# Fitting a nanobody to a bacterial SCP2 domain

A surface that mixes aromatic rings, proline and methionine with charged groups poses a double problem. A binder must cover the nonpolar atoms closely while leaving the polar ones either a partner or access to water. The site considered here, on a bacterial SCP2 domain-containing protein, presented that problem to a nanobody (VHH). All structures and binding effects described were computed, not measured.

Target sequence: MDFPSLEFVEALQASLNENPAFAKASEWSDVKVLLCLGDERYWLKLYGGKVIDVMAYYPMANPLGWDYMISAPLETWRRLGDGSEAQGHLLDSGSISIDGNLMQANRLYEATHQMLLAFRQLLADN

Starting nanobody: QVQLVESGGGSVQAGGSLRLSCAASGQTSSITALGWFRQAPGKEREGVAALSLSKDKPYYADSVKGRFTVSLDNAKNTVYLQMNSLKPEDTALYYCAAERFYQTSGGGYTLTYYWGQGTQVTVSA

A model of the two together, with the target as the first chain:
């Protein structure tokens, strides 16, 4: 499966929707998240412990907007996948950046951590 | 830091055509998309057409597909909206919009939207 791709993000959605730790960490969620894999951007709707929708982000076509953005250069995401750097360190150092509605992003910090773990596993298996 | 100037609005009879232009100036090197929104009296603003500079496929609202064409002159940072087979329902204030998405010196990304002041399109029966 290509990376980055919509198919990859759909696989991430499937993995997260089977993940009890993600479900618990996001059980009260009602947010729209931009996941930026370098210049490739994907929109994810998190609701009630699940990722209920994903799409390739196309600017100005979506009146729904987004609440916060998780972004990094593509090489940073690849370092996550090859195991050369721990996911917690990438978040704490700002190598993976979070911006936008920071109250919502902080409330969902553990859900983001679970997302990065699933992301890493999916890249390692691919 | 991006300025957007629309032109080409006006009045036309149903079935007619208009071409809107929007020139972007300022910090244009990090513009990632250019497009058009519209707002009719008593209605919410809606997306009409857009181009992502990183994707080849334009976006069109269902109500304008087959009648409107969005295009870009990259050298001039100018987006156009060719509006054919105009209907009275197309009467609205048309806004140009731009998106900037770029990496900062700290390694994170910034996403900012810019809006023009709008140009009026009026389609009479």
């Amino acid at each position: 499966m290509d990376f980055p791709s919509l198919e990859f993000v759909e696989a991430l959605q499937a993995s997260l929707n089977e993940n009890p730790a993600f479900a618990k960490a996001s059980e009260w969620s009602d947010v729209k998240v931009l996941l930026c894999l370098g210049d490739e951007r994907y929109w994810l709707k998190l609701y009630g412990g699940k990722v209920i929708d994903v799409m390739a982000y196309y600017p100005m076509a979506n009146p729904l907007g987004w609440d916060y953005m998780i972004s990094a250069p593509l090489e940073t995401w690849r370092r996550l996948g090859d195991g050369s750097e721990a996911q917690g360190h990438l978040l704490d150092s700002g190598s993976i950046s979070i911006d936008g509605n920071l109250m919502q992003a902080n409330r969902l910090y553990e859900a983001t951590h679970q997302m990065l773990l699933a992301f890493r596993q999916l890249l390692a298996d691919n | 830091q991006v300025q957007l100037v629309e032109s080409g609005g006006g009045s036309v009879q149903a079935g007619g055509s208009l071409r809107l232009s929007c020139a972007a100036s300022g910090q244009t090197s990090s513009i990632t998309a250019l497009g058009w929104f519209r707002q009719a009296p008593g209605k919410e603003r809606e997306g009409v057409a857009a181009l992502s500079l990183s994707k080849d496929k334009p976006y069109y609202a269902d109500s304008v597909k087959g009648r409107f064409t969005v295009s870009l002159d990259n050298a001039k940072n100018t987006v156009y909206l060719q509006m054919n087979s105009l209907k009275p329902e197309d009467t609205a204030l048309y806004y140009c919009a731009a998106e900037r998405f770029y990496q900062t010196s700290g390694g994170g990304y910034t996403l900012t939207y810019y809006w023009g002041q709008g140009t009026q399109v009026t389609v009479s029966a």

Numbering runs sequentially along each chain and follows no antibody scheme. Each mutant was made from, and compared with, the best design so far, called the baseline.

## A98M, F101E and Y109L

In the binder's CDR3, Ala98 grazed target Met60, Phe101 lay against target Cys36, Asp39 and Arg41, and Tyr109 covered target Gly38, Ser71, Ala72 and Pro73. The mutant scored far below the baseline. It had no reliable placement on the target, plausibly because two broad rings were gone and a negative charge had arrived near target Asp39.

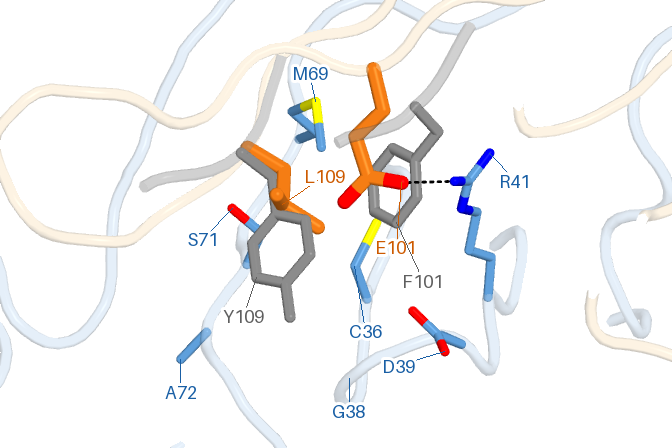
Y109L and F101E are shown with old side chains in gray, new ones in orange, and target residues, including Asp39, Arg41 and Ser71, in blue. Here and below, any dashes link polar atoms that lie close in one sampled model; only those that persist from model to model count as bonds in the text.

## A50Y, Y59I and Y113F

Binder Ala50 made a backbone hydrogen bond to target Tyr58 and touched target Met60. Binder Tyr59 rested on target Tyr58 and Ala61, while Tyr113 hydrogen-bonded to target Tyr57. Predicted affinity fell steeply.

Tyr50 met target Pro59 and Met60, Ile59 kept only target Tyr58, and Phe113, lacking a hydroxyl, merely brushed target Tyr57. Binder Ser52 and Lys55 also lost target Tyr58, suggesting that CDR2 had been displaced.

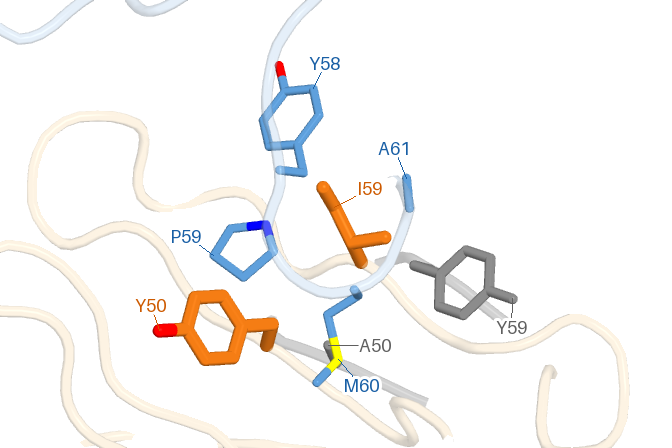
A50Y and Y59I appear beside target Tyr58, Pro59, Met60 and Ala61.

## L51F, S52R and K57R

All three CDR2 residues met target Tyr58, Leu51 faintly and Ser52 and Lys57 through backbone hydrogen bonds. Ser52 also nestled against that tyrosine and target Pro59. The modelled interface deteriorated.

Arg52 retained the packing, but both hydrogen bonds vanished, Phe51 and Arg57 found no lasting partner, and binder Lys55 left target Tyr58. The bulkier loop probably fitted less closely.

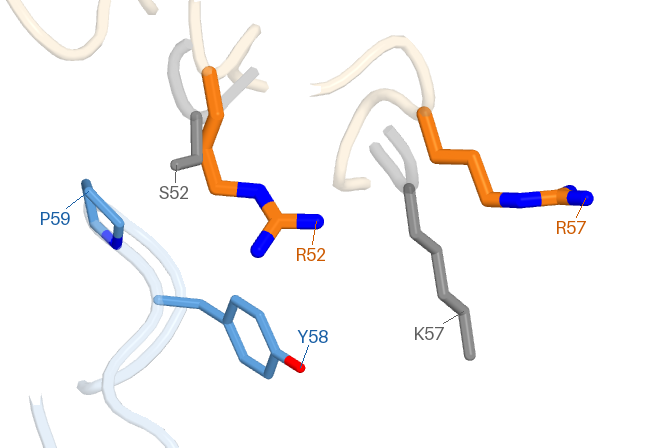
S52R and K57R are drawn with target Tyr58 and Pro59.

## L34M, G35M and E99S

Leu34 and Gly35 of CDR1 skimmed target Met60, while binder Glu99 formed a salt bridge with target Arg41 and leaned on target Pro59. Predicted affinity fell sharply, and no dependable complex emerged. Serine is short and uncharged, so loss of the salt bridge was a likely cause, although the methionines may have added crowding.

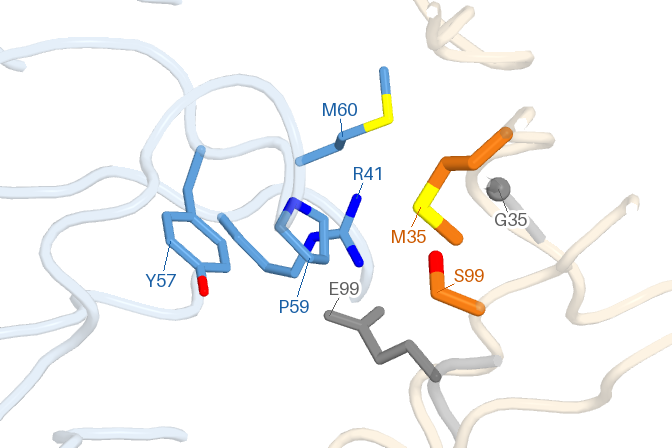
Target Arg41, Pro59 and Met60 accompany E99S and G35M.

## S52T, F101L and Y113F

These conservative changes involved Ser52, beside target Tyr58 and Pro59; Phe101, on target Cys36, Asp39 and Arg41; and Tyr113, bonded to target Tyr57. The mutant scored well below the baseline, with its placement uncertain. Similar residues are not always interchangeable, and an added branch, a lost ring and a lost hydroxyl may together have spoiled the fit.

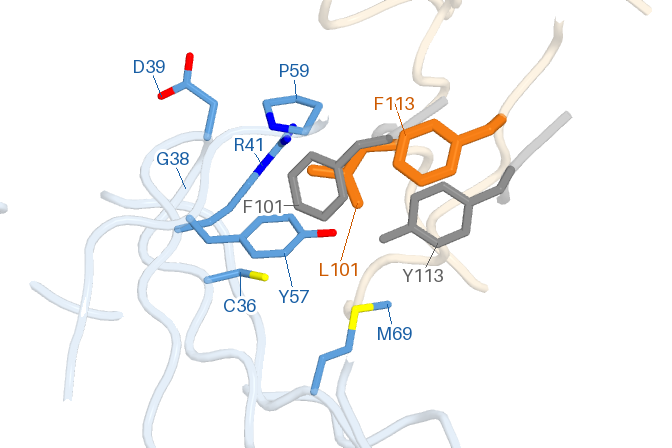
F101L and Y113F are shown with target Cys36, Asp39, Arg41 and Tyr57.

## L34I, A98G and Y109D

Binder Leu34 and Ala98 only just reached target Met60, whereas Tyr109 spread across target Gly38 and Ser71 to Pro73. The modelled interface deteriorated severely, leaving no trustworthy contacts to read. Aspartate offers little packing surface and is costly to strip of water, so it probably made a poor substitute for the ring.

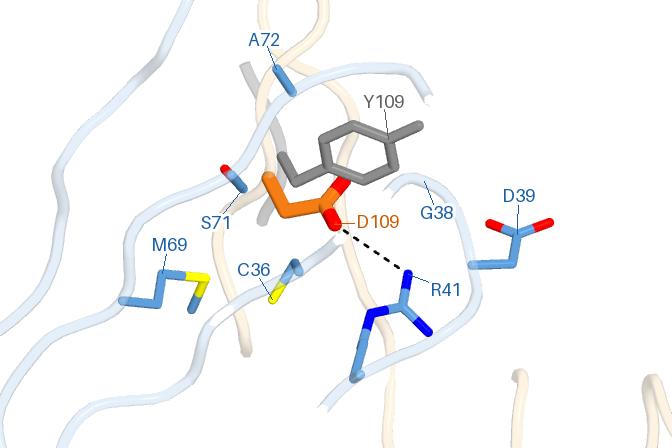
Y109D is seen among target Gly38, Asp39, Ser71 and Ala72.

## S52R, Y59Q and F101I

Binder Ser52 and Tyr59 both contacted target Tyr58, and Phe101 covered the patch around target Cys36. A large fall in predicted affinity followed, and the binding position was unresolved. Exchanging two flat rings for a polar chain and a branched one may have removed too much complementary surface.

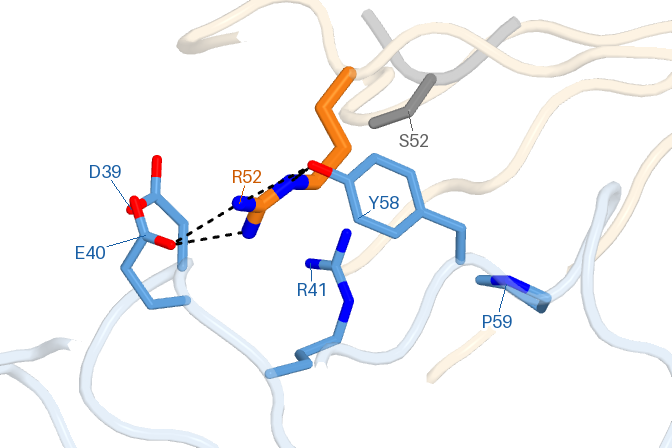
S52R appears with target Asp39, Glu40, Arg41, Tyr58 and Pro59.

## E99D, Q103S and Y113L

In CDR3, Glu99 paired with target Arg41, Gln103 brushed target Pro73, and Tyr113 bonded to target Tyr57. This mutant scored far below the baseline and could not be placed with confidence. Aspartate keeps the charge but is one carbon shorter, and a leucine side chain cannot hydrogen-bond, so both polar links may have suffered.

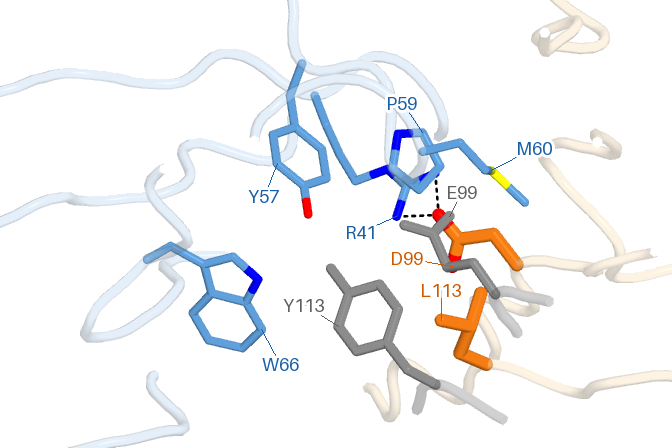
E99D and Y113L are drawn near target Arg41, Tyr57 and Trp66.

## S52D, S105R and Y113D

Binder Ser52 adjoined target Tyr58 and Pro59, Ser105 had no regular partner, and Tyr113 held its hydrogen bond to target Tyr57. Predicted affinity fell greatly. Without a credible bound arrangement the cause stayed open, though removal of the tyrosine's ring and hydroxyl was a reasonable suspect.

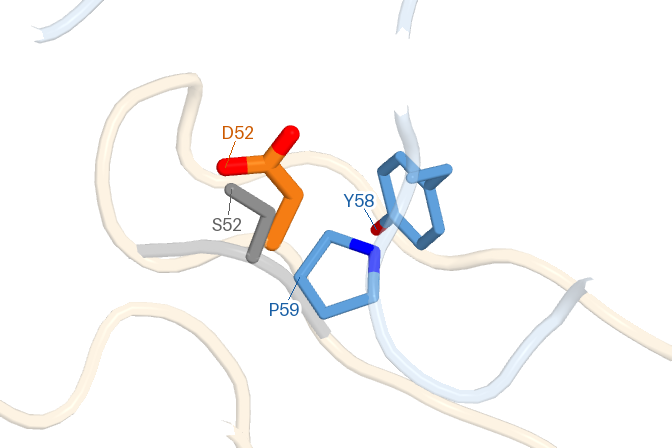
S52D is shown by target Tyr58 and Pro59, with the mutant laid onto the baseline's pose.

## Y102R, G106S and Y113D

Neither Tyr102 nor Gly106 of CDR3 consistently touched the target, so the only direct link involved was from Tyr113 to target Tyr57. The mutant scored below the baseline. Arg102 and Ser106 remained unengaged, and Asp113 only grazed target Trp66. The missing hydrogen bond offered the simplest explanation, although effects on loop shape could not be excluded.

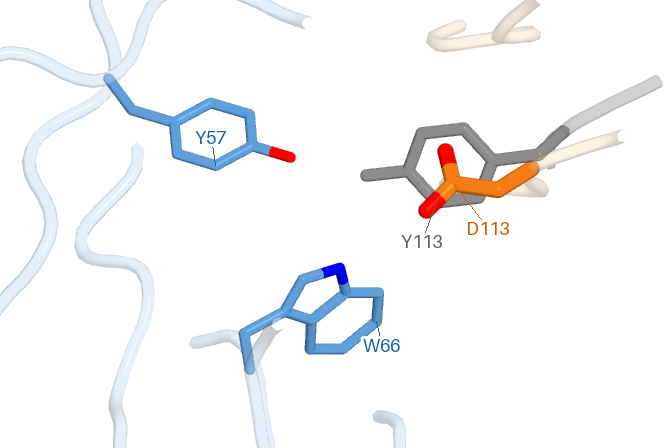
Y113D is pictured with target Tyr57 and Trp66.

## E99Y, G108S and L111T

Binder Glu99 bridged to target Arg41, Gly108 skimmed target Ser97, and Leu111 sat against target Trp66 and Met69. The modelled interface deteriorated badly, and no convincing placement was found. Losing the charge pair and putting a small polar residue against a greasy patch could each have contributed.

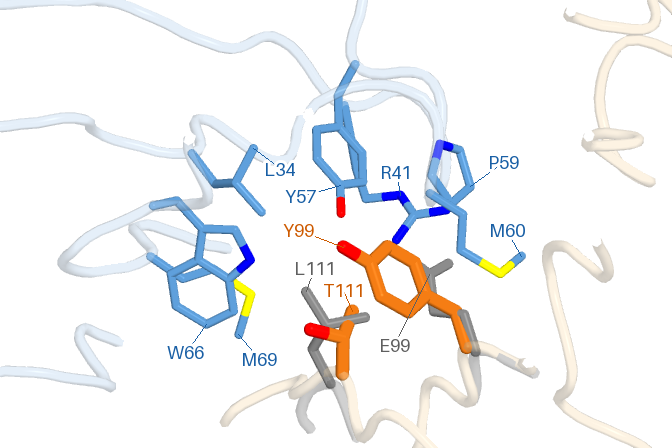
E99Y and L111T, overlaid on the baseline's pose, appear with target Arg41, Trp66 and Met69.

## K55L, A98L and E99W

Binder Lys55 lay along target Tyr58, Ala98 lightly touched target Met60, and Glu99 engaged target Arg41 and Pro59. Predicted affinity fell a long way.

The nanobody adopted a different pose, with Trp99 on target Met60 and Ala61 and neither new leucine in sustained contact. The salt bridge may have helped to set the original orientation. The starting nanobody was still the baseline.

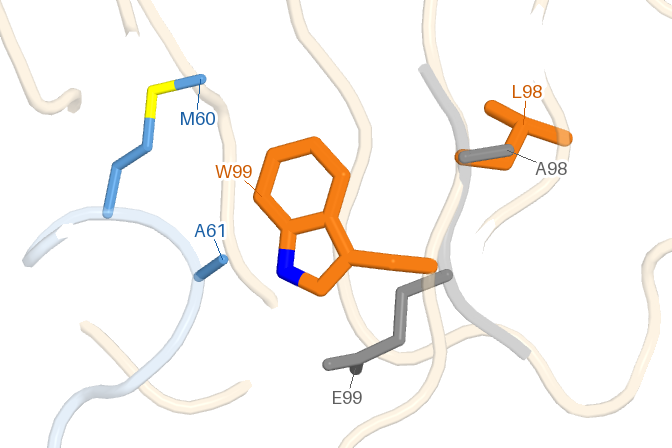
E99W and A98L are shown at target Met60 and Ala61, with the old binder laid onto the mutant's pose.

## S52D, K57I and R100D

Binder Ser52 and Lys57 each made a backbone hydrogen bond to target Tyr58. Ser52 also pressed against that residue and target Pro59, while Arg100 had no stable contact. The mutant scored above the baseline and replaced it, carrying all three changes forward.

Asp52 only brushed target Pro59, and Ile57 and Asp100 had no steady partners. Elsewhere, binder Phe37 gained target Pro63, Tyr59 gained target Pro59, and Tyr113 gained target Asn62. Binder Lys55, Tyr59 and Tyr109 lost target Tyr58, Ala61 and Ala72, respectively. The benefit may have come from a resettling of the whole interface, and no single change could be credited.

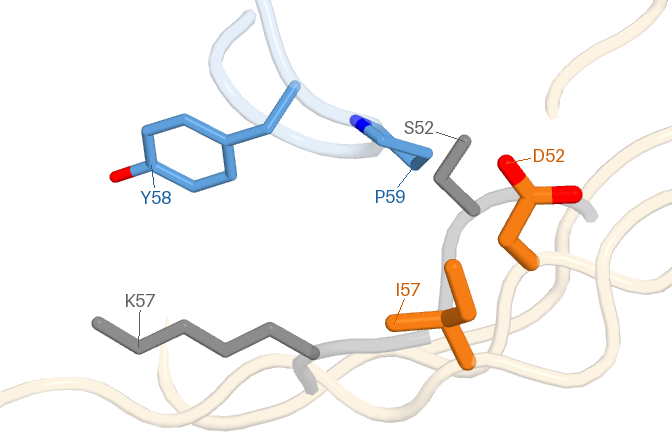
S52D and K57I are seen beside target Tyr58 and Pro59.

## G35Q, G108L and Y113R

In the new baseline, Gly35 made no persistent contact, Gly108 grazed target Ser71 and Ser97, and Tyr113 bonded to target Tyr57 while resting on target Asn62. The modelled interface deteriorated greatly, with no reliable geometry. Side chains at the two glycine positions may have strained or crowded the binder, and arginine probably could not reproduce the tyrosine's fit.

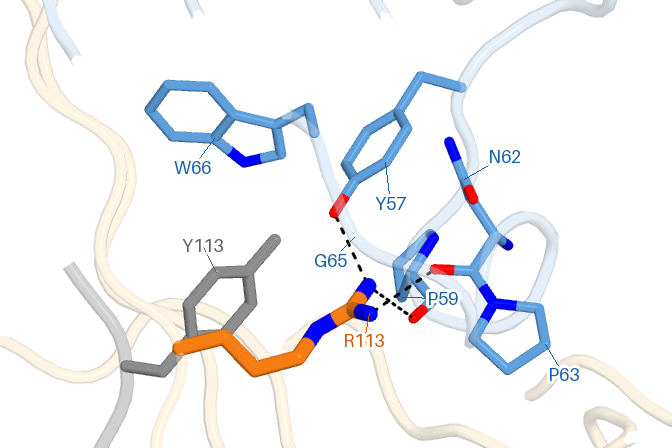
Y113R is drawn among target Tyr57, Asn62, Pro63 and Trp66.

## A50I, Y109T and T110W

Binder Ala50 touched target Pro59 and Met60. Tyr109 covered target Gly38, Asp39 and Ser71, with a backbone hydrogen bond to the serine, and Thr110 skimmed target Met69 and Asp99. The result scored far below the baseline.

Ile50 kept the same partners, but Thr109 contacted only target Met69, which Trp110 scarcely reached. Binder Gln103 gained a hydrogen bond to target Ser71, while binder Phe37, Tyr59 and Phe101 lost target Pro63, Pro59 and Asp39, respectively. The new bond apparently could not offset such widespread loss of packing.

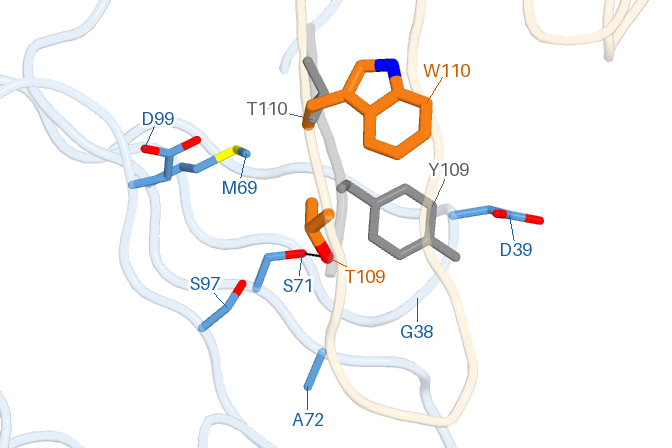
Y109T and T110W appear with target Gly38, Asp39, Met69 and Ser71.

## E99W, G108V and L111I

Binder Glu99 still engaged target Arg41 and Pro59, Gly108 lay just within reach of target Ser71 and Ser97, and Leu111 leaned on target Tyr57 and Trp66. Predicted affinity fell heavily, and the complex was poorly defined. Removal of the salt bridge was again a likely factor, perhaps compounded by two beta-branched residues restricting CDR3.

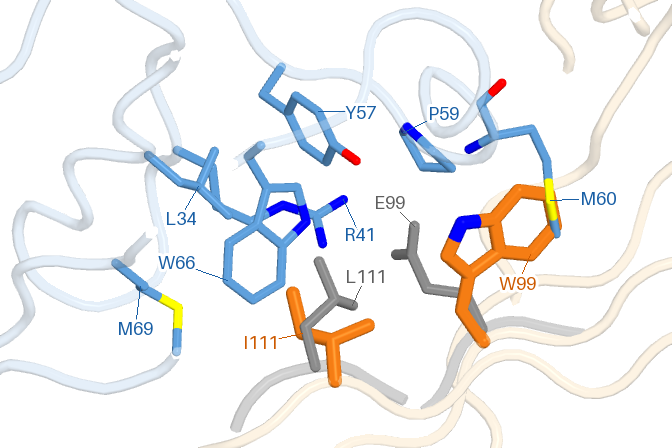
L111I and E99W, superimposed on the baseline's pose, are shown with target Arg41, Tyr57 and Trp66.

## P58T, S105R and T110S

Binder Pro58 and Ser105 had no consistent target contact, and Thr110 faintly touched target Met69 and Asp99. Predicted affinity rose, and this mutant became the baseline.

Thr58 and Arg105 stayed unengaged, and Ser110 merely brushed target Met69. However, binder Lys55 gained a hydrogen bond to the backbone of target Asp39. Removing the proline may have let CDR2 adjust, but the changed residues' own contacts did not explain the gain.

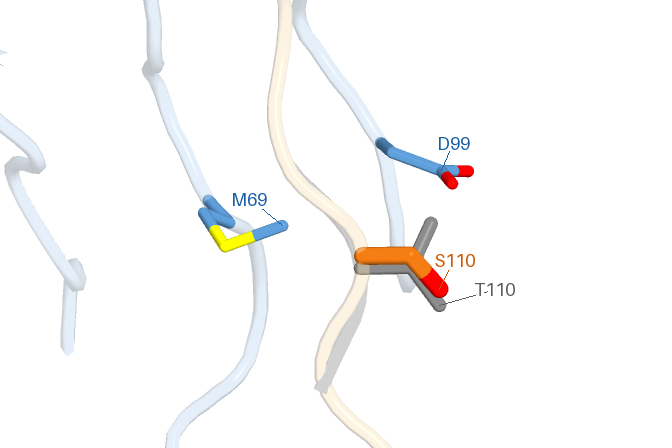
T110S is pictured with target Met69 and Asp99.

## The design with S52D, K57I, P58T, R100D, S105R and T110S

The best design overall scored far above the start, and its interface was predicted with confidence.

Final sequence: QVQLVESGGGSVQAGGSLRLSCAASGQTSSITALGWFRQAPGKEREGVAALDLSKDITYYADSVKGRFTVSLDNAKNTVYLQMNSLKPEDTALYYCAAEDFYQTRGGGYSLTYYWGQGTQVTVSA

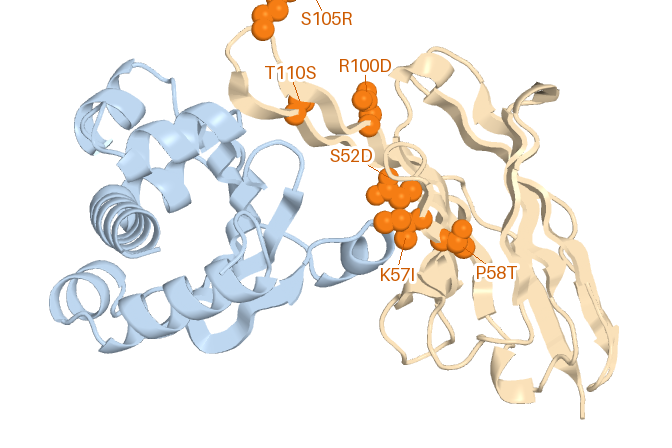
The whole complex shows the target in pale blue and the binder in pale orange, with side chains that differ from the start as orange spheres.

S52D and S105R had also appeared, alongside Y113D, in a mutant that scored far below its baseline. A poor result for a group of changes therefore did not rule out each member.

## What the predictions favored

The predictions favored a CDR3 that matched each target patch chemically. This meant a long acidic side chain at Glu99 for target Arg41, an aromatic ring at Phe101 over target Cys36, Asp39 and Arg41, and another at Tyr109 over target Gly38, Asp39 and Ser71. Nonpolar Leu111 suited target Trp66, while Tyr113 supplied a hydrogen bond to target Tyr57 and packing for target Asn62.

The target stretch from Tyr58 to Pro63 was covered by the binder's small Ala33 and aromatic Phe37, Tyr59 and Trp115, so framework residues took part too. Binder Asp52 rested on target Pro59, and Lys55 donated a hydrogen bond to the target backbone.

The changes to avoid were replacements of binder Tyr59, Glu99, Phe101, Tyr109, Leu111 or Tyr113, and added bulk at binder positions 35, 50, 98 or 108. Every mutant containing one scored below its baseline, though none was tested alone. Predicted affinity rose only when this core was preserved and the changes lay around it.